# Mutations in a minibinder against ribonuclease VapC

The target is ribonuclease VapC from an Actinomycetota bacterium.

Target sequence: MFMLDTNVLIALQKGDQEVARKLSTLNQESVGISSIVELEFRAGLIRETADSRSYQIGHAILDSVRVYPFDSSAATSGARLKLLSKNSNKMDTLIAAHAIAMGRVLVTNNTKDFENIPGLKLDNWAE

Starting binder sequence: MSKSSRSEEREREREDSVDEALQILKDFLSSDGDSPEELEYLRDLLPWIEKRAEERRRERRRRR

The two are predicted to dock like this:
């Protein structure tokens, strides 16, 4: 069971074949994103030229993935991480907190950003 | 007993962005019969997205 970081969606939008192949082998119910990731990805889409190919591919990807709302369980997890981490106010901390609360593996292209977060399981599909 | 009404089907079509997403990607891959090479990776995603669309439809039909 996986939750995808924002950079994984961007890689998919930009034509990363390894990410696409990995995703295609999984049941759709085993993959999702935090609504925090949705926020970051939509902010990127707003900056793109409307109706461009990249914009349309990005929206298609976003609309096709399950989105889990950042709920009180995720917020409790985030509060615990805030007590333990100097970087507790960053979006990465919220994304990690959500993955921990759901008991899911966080998939990211940059595991260095997350490797010191206690209780977080990580994977990298770009390698 | 109405699991799927005519009005509800029309609202589902308007609100179900997964079906729109699937159609957009299909159009990119087949529109000129000459798909750009950089988009070929999307062919791996179509079956995955089709299953997501079917899941959404099945979830709606299970309402009481």
């Amino acid at each position: 069971m996986f939750m995808l970081d924002t950079n994984v969606l961007i890689a998919l939008q930009k034509g990363d074949q390894e990410v696409a192949r990995k995703l295609s082998t999984l049941n759709q119910e085993s993959v999702g994103i935090s609504s925090i990731v949705e926020l970051e990805f939509r902010a990127g889409l707003i900056r793109e030229t409307a109706d461009s190919r990249s914009y349309q591919i990005g929206h298609a990807i976003l609309d096709s993935v399950r989105v889990y709302p950042f709920d009180s369980s995720a917020a409790t997890s985030g509060a615990r991480l805030k007590l333990l981490s100097k970087n507790s106010n960053k979006m990465d901390t919220l994304i990690a907190a959500h993955a921990i609360a759901m008991g899911r593996v966080l998939v990211t292209n940059n595991t260095k950003d997350f490797e010191n977060i206690p209780g977080l399981k990580l994977d990298n599909w770009a390698e | 007993m109405s699991k799927s009404s005519r009005s509800e089907e029309r609202e589902r079509e308007r609100e179900d962005s997964v079906d729109e997403a699937l159609q957009i990607l299909k159009d990119f891959l087949s529109s000129d019969g000459d798909s750009p090479e950089e988009l070929e990776y999307l062919r791996d995603l179509l079956p995955w997205i089709e299953k997501r669309a079917e899941e959404r439809r099945r979830e709606r039909r299970r309402r009481r």

All structures and binding effects described here are inferred by computation, not observed in experiments.

## Trial 1: L25Y

Each trial mutates the incumbent, the best binder so far, which at first is the starting design. L25Y replaces a helix 1 leucine that rests against target I57 and A60.

Predicted binding is weaker, and the mutation is dropped. The mutant cannot be placed reliably on the target, so its contacts are unknown. A bulky ring with a polar tip may fit this small nonpolar patch less well than leucine.

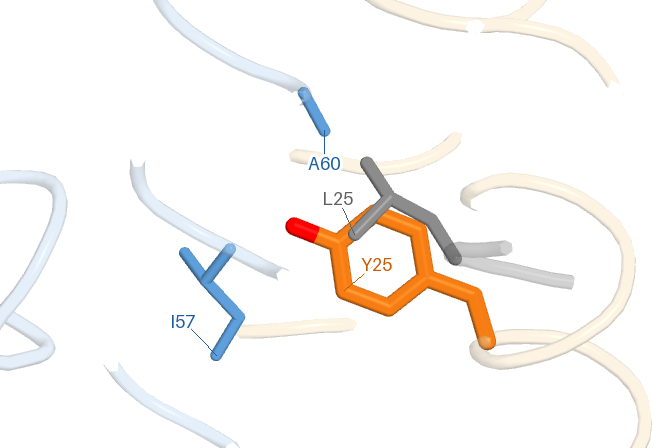
L25Y near target I57 and A60, with the old side chain in gray, the new one in orange and target residues in blue. Throughout, dashed lines are the polar contacts of just the one model drawn; only those that persist from model to model count as bonds in the text.

## Trial 2: F28L

F28L changes a helix 1 phenylalanine lying against target R53, Q56 and I57.

The mutation is predicted to be helpful, and the mutant becomes the incumbent. L28 keeps the contacts with target Q56 and I57 but no longer reaches R53. Leucine may settle more easily here than phenylalanine, although the contacts alone do not explain the gain.

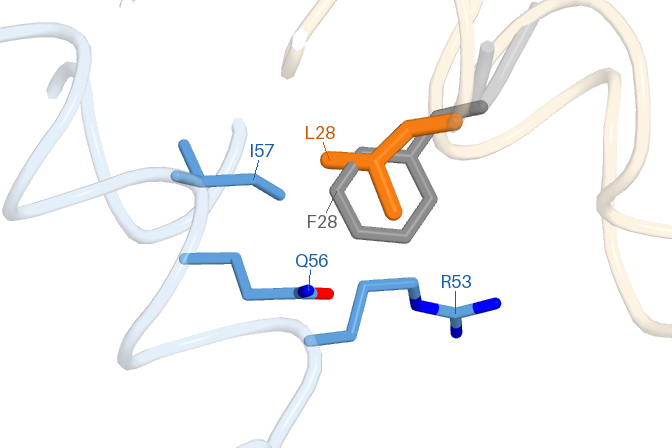
F28L with target R53, Q56 and I57.

## Trial 3: L25M and Y41L

L25M alters the leucine now touching target A60. Y41L replaces a helix 2 tyrosine that hydrogen-bonds to the backbone of target L12, Q13 and G15 and lies against L12, G15 and Q17.

Predicted binding is much weaker, and neither mutation is kept. No dependable model of the complex emerges. Leucine has no hydroxyl to make the tyrosine's hydrogen bonds, a plausible cause, but the more flexible methionine may also contribute.

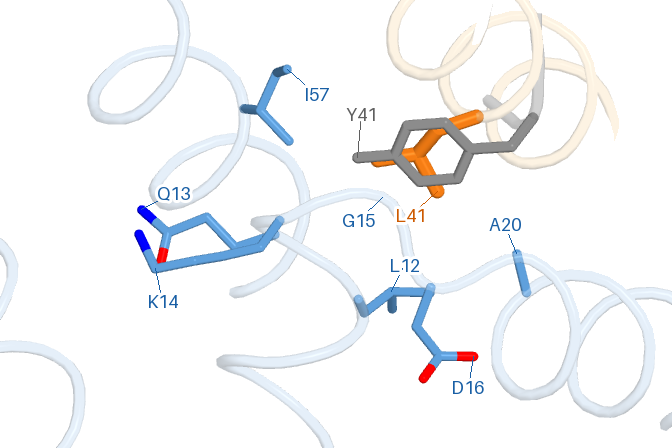
Y41L with target L12, Q13, G15 and neighboring residues.

## Trial 4: A21S and Y41W

A21S adds a hydroxyl to a helix 1 alanine that touches target A60. Y41W replaces the tyrosine bonded to the backbone of target L12, Q13 and G15.

The pair is predicted to be harmful and is discarded. The binder's placement becomes uncertain. Tryptophan is aromatic, but it is wider than tyrosine and holds its hydrogen-bond donor elsewhere, so it may miss the target backbone. The serine's share of the effect is unknown.

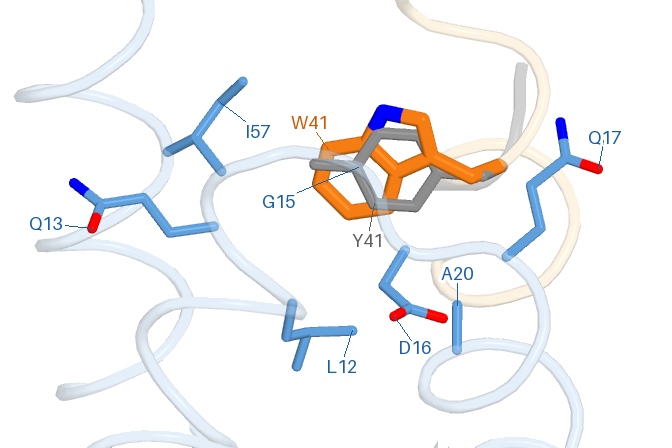
Y41W with target L12, Q13, G15, Q17 and their neighbors.

## Trial 5: D44A

D44A shortens a helix 2 aspartate that only grazes target S24.

Predicted binding is much weaker, so D44 stays. The mutant has no well-defined position on the target. So light a contact does not explain so large a loss, though a polar group may be needed at this edge of the interface.

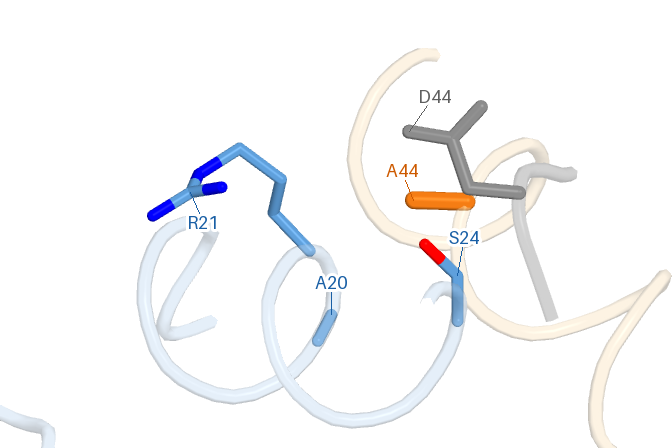
D44A with target A20, R21 and S24.

## Trial 6: E13R and I24L

Both mutations fall in helix 1. E13R reverses the charge of a residue with no consistent target contact, and I24L changes one that brushes target Q56.

Together they are predicted to be harmless but bring no gain, and the incumbent stands. R13 remains out of contact, L24 sits more fully against target Q56, and binder E38 loses its salt bridge to target R53. These changes may offset each other, or each may matter little.

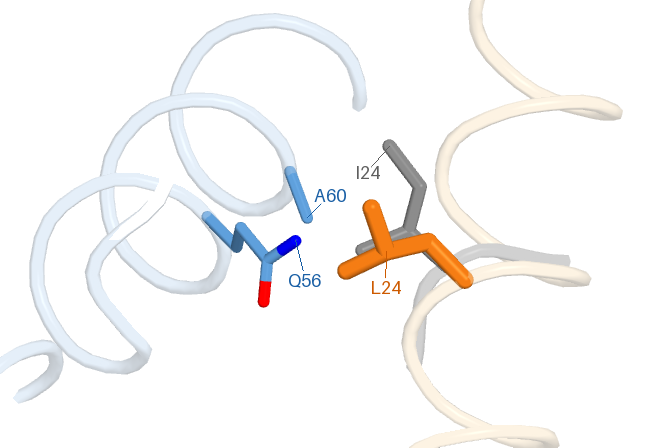
I24L with target Q56 and A60.

## Trial 7: R52A and E55S

R52A removes a helix 2 arginine that touches target Q28 and R66 and hydrogen-bonds to the backbone of S64, despite sharing a charge with R66. E55S removes a glutamate close to the similarly negative target E29.

Predicted binding is weaker, and both mutations are rejected. The modelled complex is too uncertain to show new contacts. Losing the arginine's reach and hydrogen bond may cost more than relieving the charge repulsions returns.

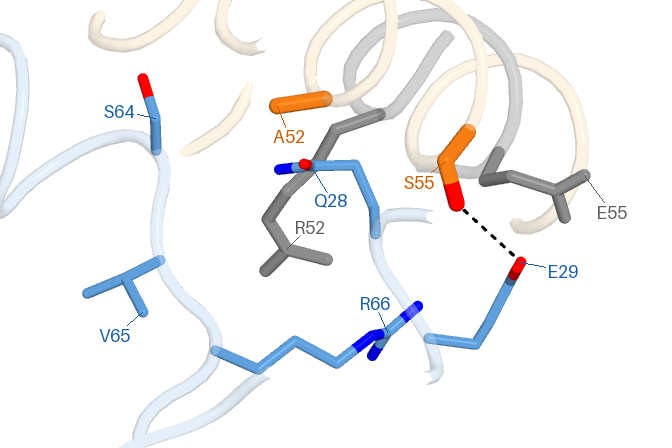
R52A and E55S with target Q28, E29, S64, V65 and R66.

## Trial 8: D16R, L28Y and P47T

L28Y changes the leucine against target Q56 and I57. D16R in helix 1 and P47T in helix 2 replace residues that have no lasting contact with the target.

Predicted binding is stronger, and all three mutations enter the incumbent. Y28 lies against target R53 and hydrogen-bonds to Q56, T47 meets target S24, and R16 stays clear. Binder S17 now hydrogen-bonds to target D63, V18 touches that same residue, and D34 forms a salt bridge with target R53. Binder L25 and L39 lose contact with target A60 and R53, respectively.

Tyrosine offers a hydrogen bond that phenylalanine and leucine cannot, and removing a proline may steady helix 2. Either could help, but no single mutation can be credited.

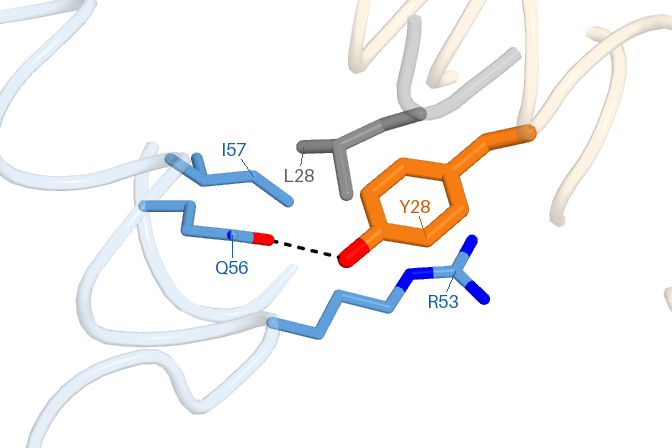
L28Y with target R53, Q56 and I57.

## Trial 9: S17K and D34V

S17K replaces the serine hydrogen-bonded to target D63. D34V replaces the aspartate in the binder's loop that pairs with target R53.

The combination is predicted to be helpful and is carried forward. K17 only skims target D63, and V34 makes no regular contact. Binder R56 gains a hydrogen bond to the backbone of target D63, while Y28 loses its bond to target Q56, and E38 and I49 loosen against target R53 and A60. A positive charge near the acidic target D63 may help, but the contacts, mostly losses, do not account for the improvement.

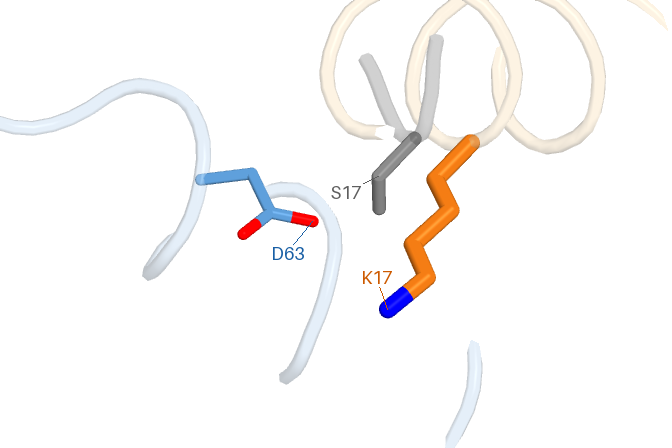
S17K beside target D63.

## Trial 10: I24L

I24L is now tested alone, with the isoleucine resting against target Q56.

Predicted binding is essentially unchanged, and the incumbent retains I24. Leucine makes the same contact, which suggests that this position accepts either branched hydrophobic shape.

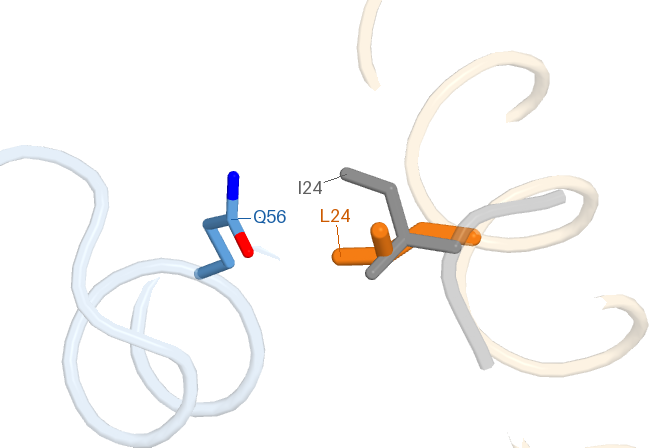
I24L beside target Q56.

## Trial 11: R52K and E55D

R52K changes the arginine that touches target Q28 and S64 and bonds to the S64 backbone. E55D shortens the glutamate near target E29. Both preserve charge.

The pair is predicted to be very harmful and is not adopted. K52 bonds to the backbone of target Q28 instead of S64, and both new side chains lie against Q28. Binder W48 loses its hydrogen bond to target Q28, although Y28 regains its bond to target Q56 and I49 meets target A60 and S64.

Charge alone is evidently not enough. Lysine lacks arginine's broad hydrogen-bonding head, and aspartate is less favorable in a helix than glutamate, so either could be responsible.

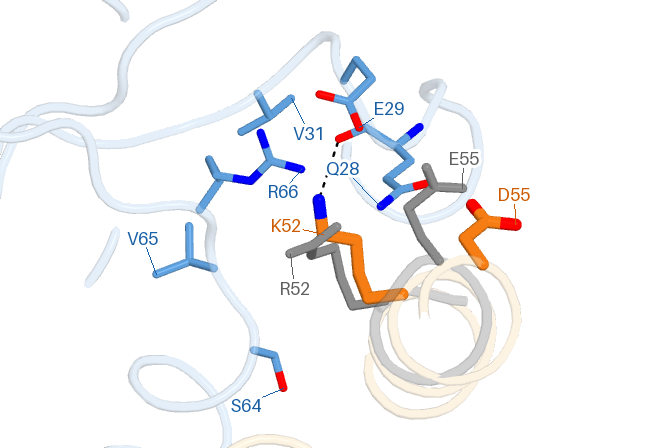
R52K and E55D with target Q28, E29, S64, R66 and nearby residues.

## Trial 12: L25Y and R62I

L25Y returns in a background where the leucine touches target I57. R62I removes a helix 2 arginine that forms a salt bridge with target E29.

Predicted binding is weaker, leaving the incumbent in place. Y25 hydrogen-bonds to target R53, but binder Y28 loses its contact with that arginine, and I62 does not engage the target. As in trial 1, tyrosine may be too bulky at position 25, though the lost salt bridge could also matter.

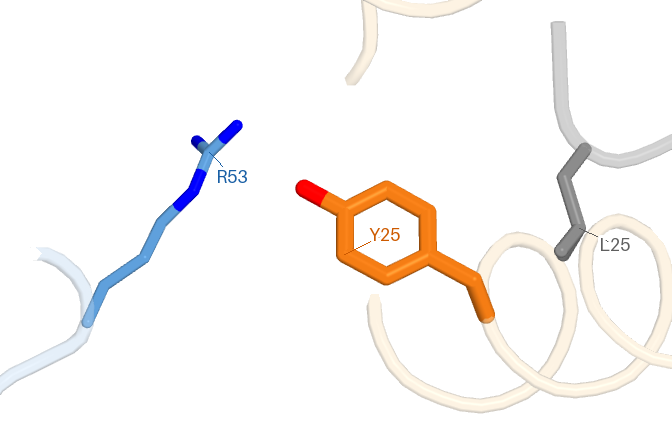
L25Y near target R53, with the old binder superimposed on the new pose.

## Trial 13: A21D and R63V

A21D puts a negative charge on the alanine touching target A60. R63V changes a residue near the end of helix 2 that has no persistent target contact.

Predicted binding is stronger, and this variant takes over as the incumbent. D21 still touches target A60, while V63 remains out of contact. Binder K17 settles against target D63, and Y28 recovers its hydrogen bond to target Q56. Binder Y41 loses contact with target Q17, and R56 loses its backbone bond to target D63.

The new aspartate lies near the like-charged target D63, so direct electrostatics do not explain the gain. It might help position binder K17, one helical turn away, but its effect cannot be separated from that of R63V.

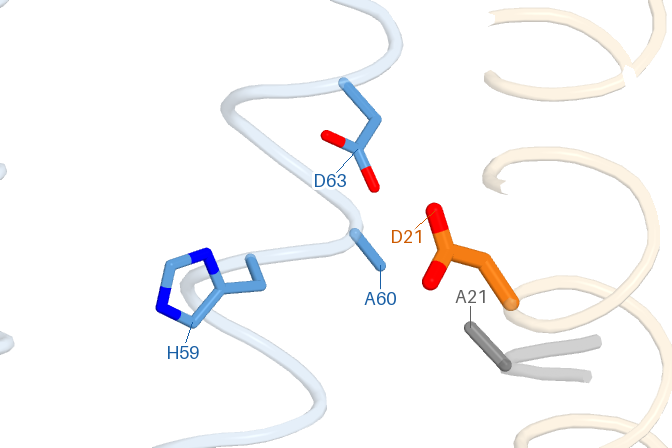
A21D with target H59, A60 and D63.

## Trial 14: E38D and R58A

E38D shortens a helix 2 glutamate that lies against target R53 and forms a salt bridge with it. R58A trims an arginine in the same helix that does not engage the target.

The mutations are predicted to be harmless, with no advantage, and are not retained. D38 keeps the salt bridge with less side-chain contact, and A58 stays clear of the target. Charge appears to matter more than length at position 38.

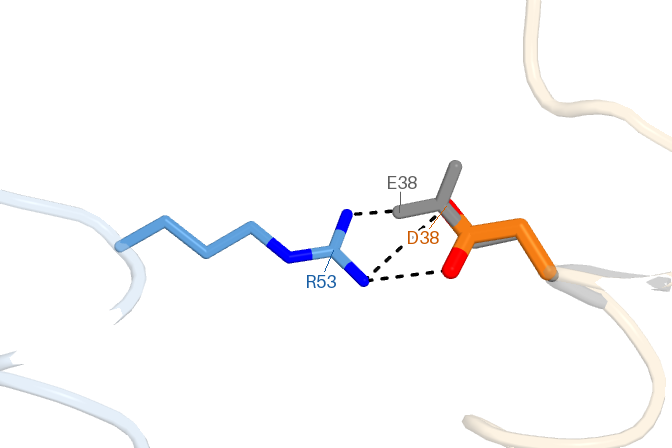
E38D beside target R53.

## Trial 15: V18L and E37G

V18L enlarges a helix 1 valine touching target D63. E37G removes the side chain of a helix 2 glutamate in faint contact with target Q17.

Predicted binding is much weaker, and the pair is set aside. L18 reaches target S64 as well as D63, and G37 stays marginally in touch with target Q17. Binder D21 and I49 gain contact with target D63 and A60, respectively, but R56 loses a hydrogen bond to the backbone of target S64. Leucine may crowd that site, and glycine may destabilize the start of helix 2.

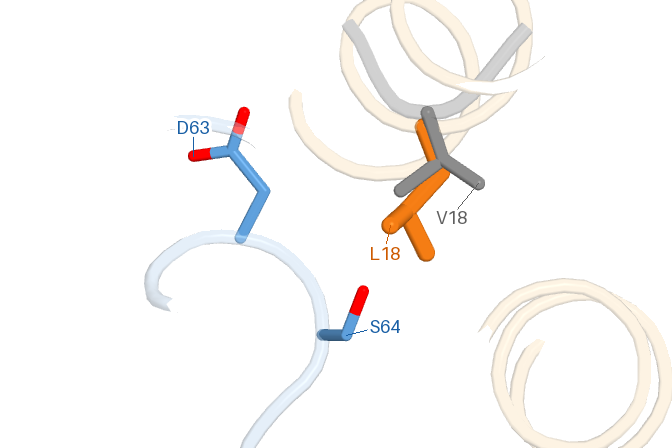
V18L with target D63 and S64.

## Trial 16: V18L and R52A

V18L again changes the valine beside target D63. R52A removes the arginine that bonds to the backbone of target S64 and lies against S64 and R66.

This pairing is predicted to be harmful, and the incumbent is unchanged. L18 touches target D63 and S64, while A52 touches target Q28 and S64 without the hydrogen bond. Binder W48 shifts away from target I61 and V65 toward V31, and hydrogen-bonds to target Q28 and S64. The tryptophan may be losing a favorable hydrophobic seat, though neither mutation is tested alone.

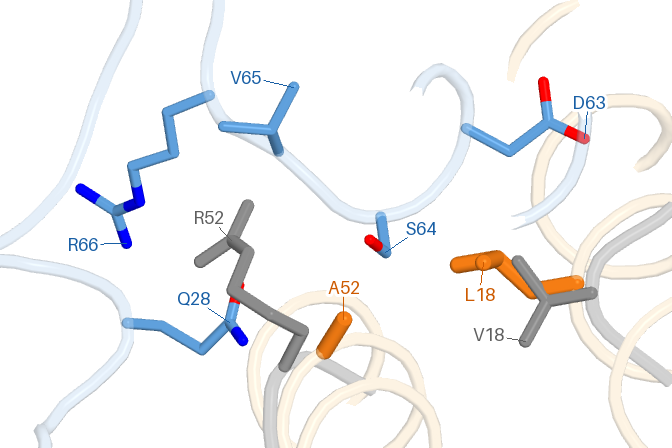
R52A and V18L with target Q28, D63, S64, V65 and R66.

## Trial 17: D21R and E38Q

D21R reverses the charge of the residue touching target A60 near D63. E38Q neutralizes the glutamate paired with target R53.

Predicted binding is weaker, so neither mutation is carried forward. R21 touches target H59 and forms a salt bridge with target D63, but Q38 disengages. Binder K17 loses contact with target D63, and Y28 loses its bond to target Q56. The backbone bond from binder R56 moves from target S64 to D63, and Y41 regains contact with target Q17. The new salt bridge apparently does not compensate for the one lost and the accompanying rearrangement.

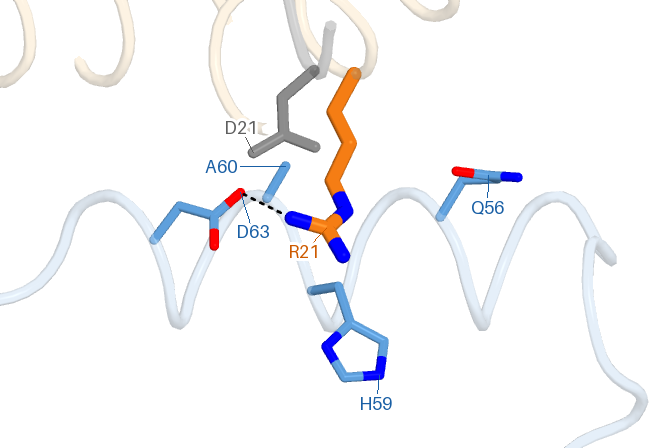
D21R with target Q56, H59, A60 and D63.

## Trial 18: D44N

D44N removes the charge from the aspartate that now lies against target A20, R21 and S24.

Predicted binding is about the same, and D44 is retained. N44 preserves those contacts and adds a hydrogen bond to target S24, while binder E37 gains a backbone hydrogen bond with target Q17. Together with the earlier D44A result, this suggests that a polar side chain of this size matters more than its charge.

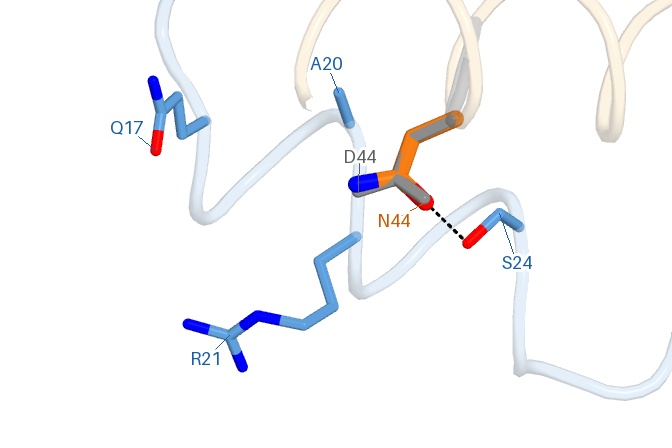
D44N with target Q17, A20, R21 and S24.

## Final design

The best design comes from trial 13. Relative to the start, it carries D16R, S17K, A21D, F28Y (by way of leucine), D34V, P47T and R63V. Its predicted binding is much stronger than that of the starting design, and its interface is modelled with confidence.

Final binder sequence: MSKSSRSEERERERERKVDEDLQILKDYLSSDGVSPEELEYLRDLLTWIEKRAEERRRERRRVR

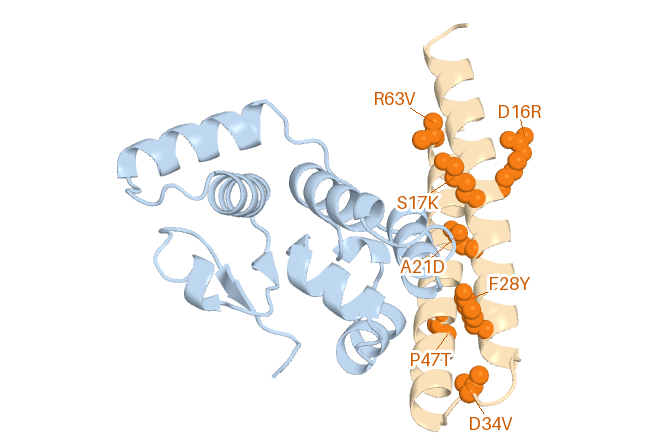
The final complex, with the target in pale blue, the binder in pale orange and side chains that differ from the start as orange spheres.

## What the predictions favor against VapC

On binder helix 2, the predictions favor tyrosine at 41 to hydrogen-bond with the backbone of target L12, and a small polar residue, aspartate or asparagine, at 44 beside target A20, R21 and S24. Position 38 appears to need an acid of either length for target R53. Arginine is favored at 52, where it bonds to the backbone of target S64, although it was only ever changed alongside another residue. Binder L45 and W48 supply hydrophobic contact with target L12, L23, I61 and V65, and E59 pairs with target R66, but these three positions were not varied.

On helix 1, the best design has tyrosine at 28 against target R53 and Q56, and isoleucine at 24, where leucine serves equally well. K17, V18 and D21 line target A60 and D63. Of these, K17 and D21 arrived with other mutations, so their individual value is uncertain.

The predictions argue most directly against tyrosine at 25 and alanine at 44. Combinations that replace Y41 or R52, enlarge V18, put glycine at 37, or pair arginine at 21 with a neutral residue at 38 are also disfavored. Neither preserving a charge nor adding a salt bridge guarantees stronger predicted binding.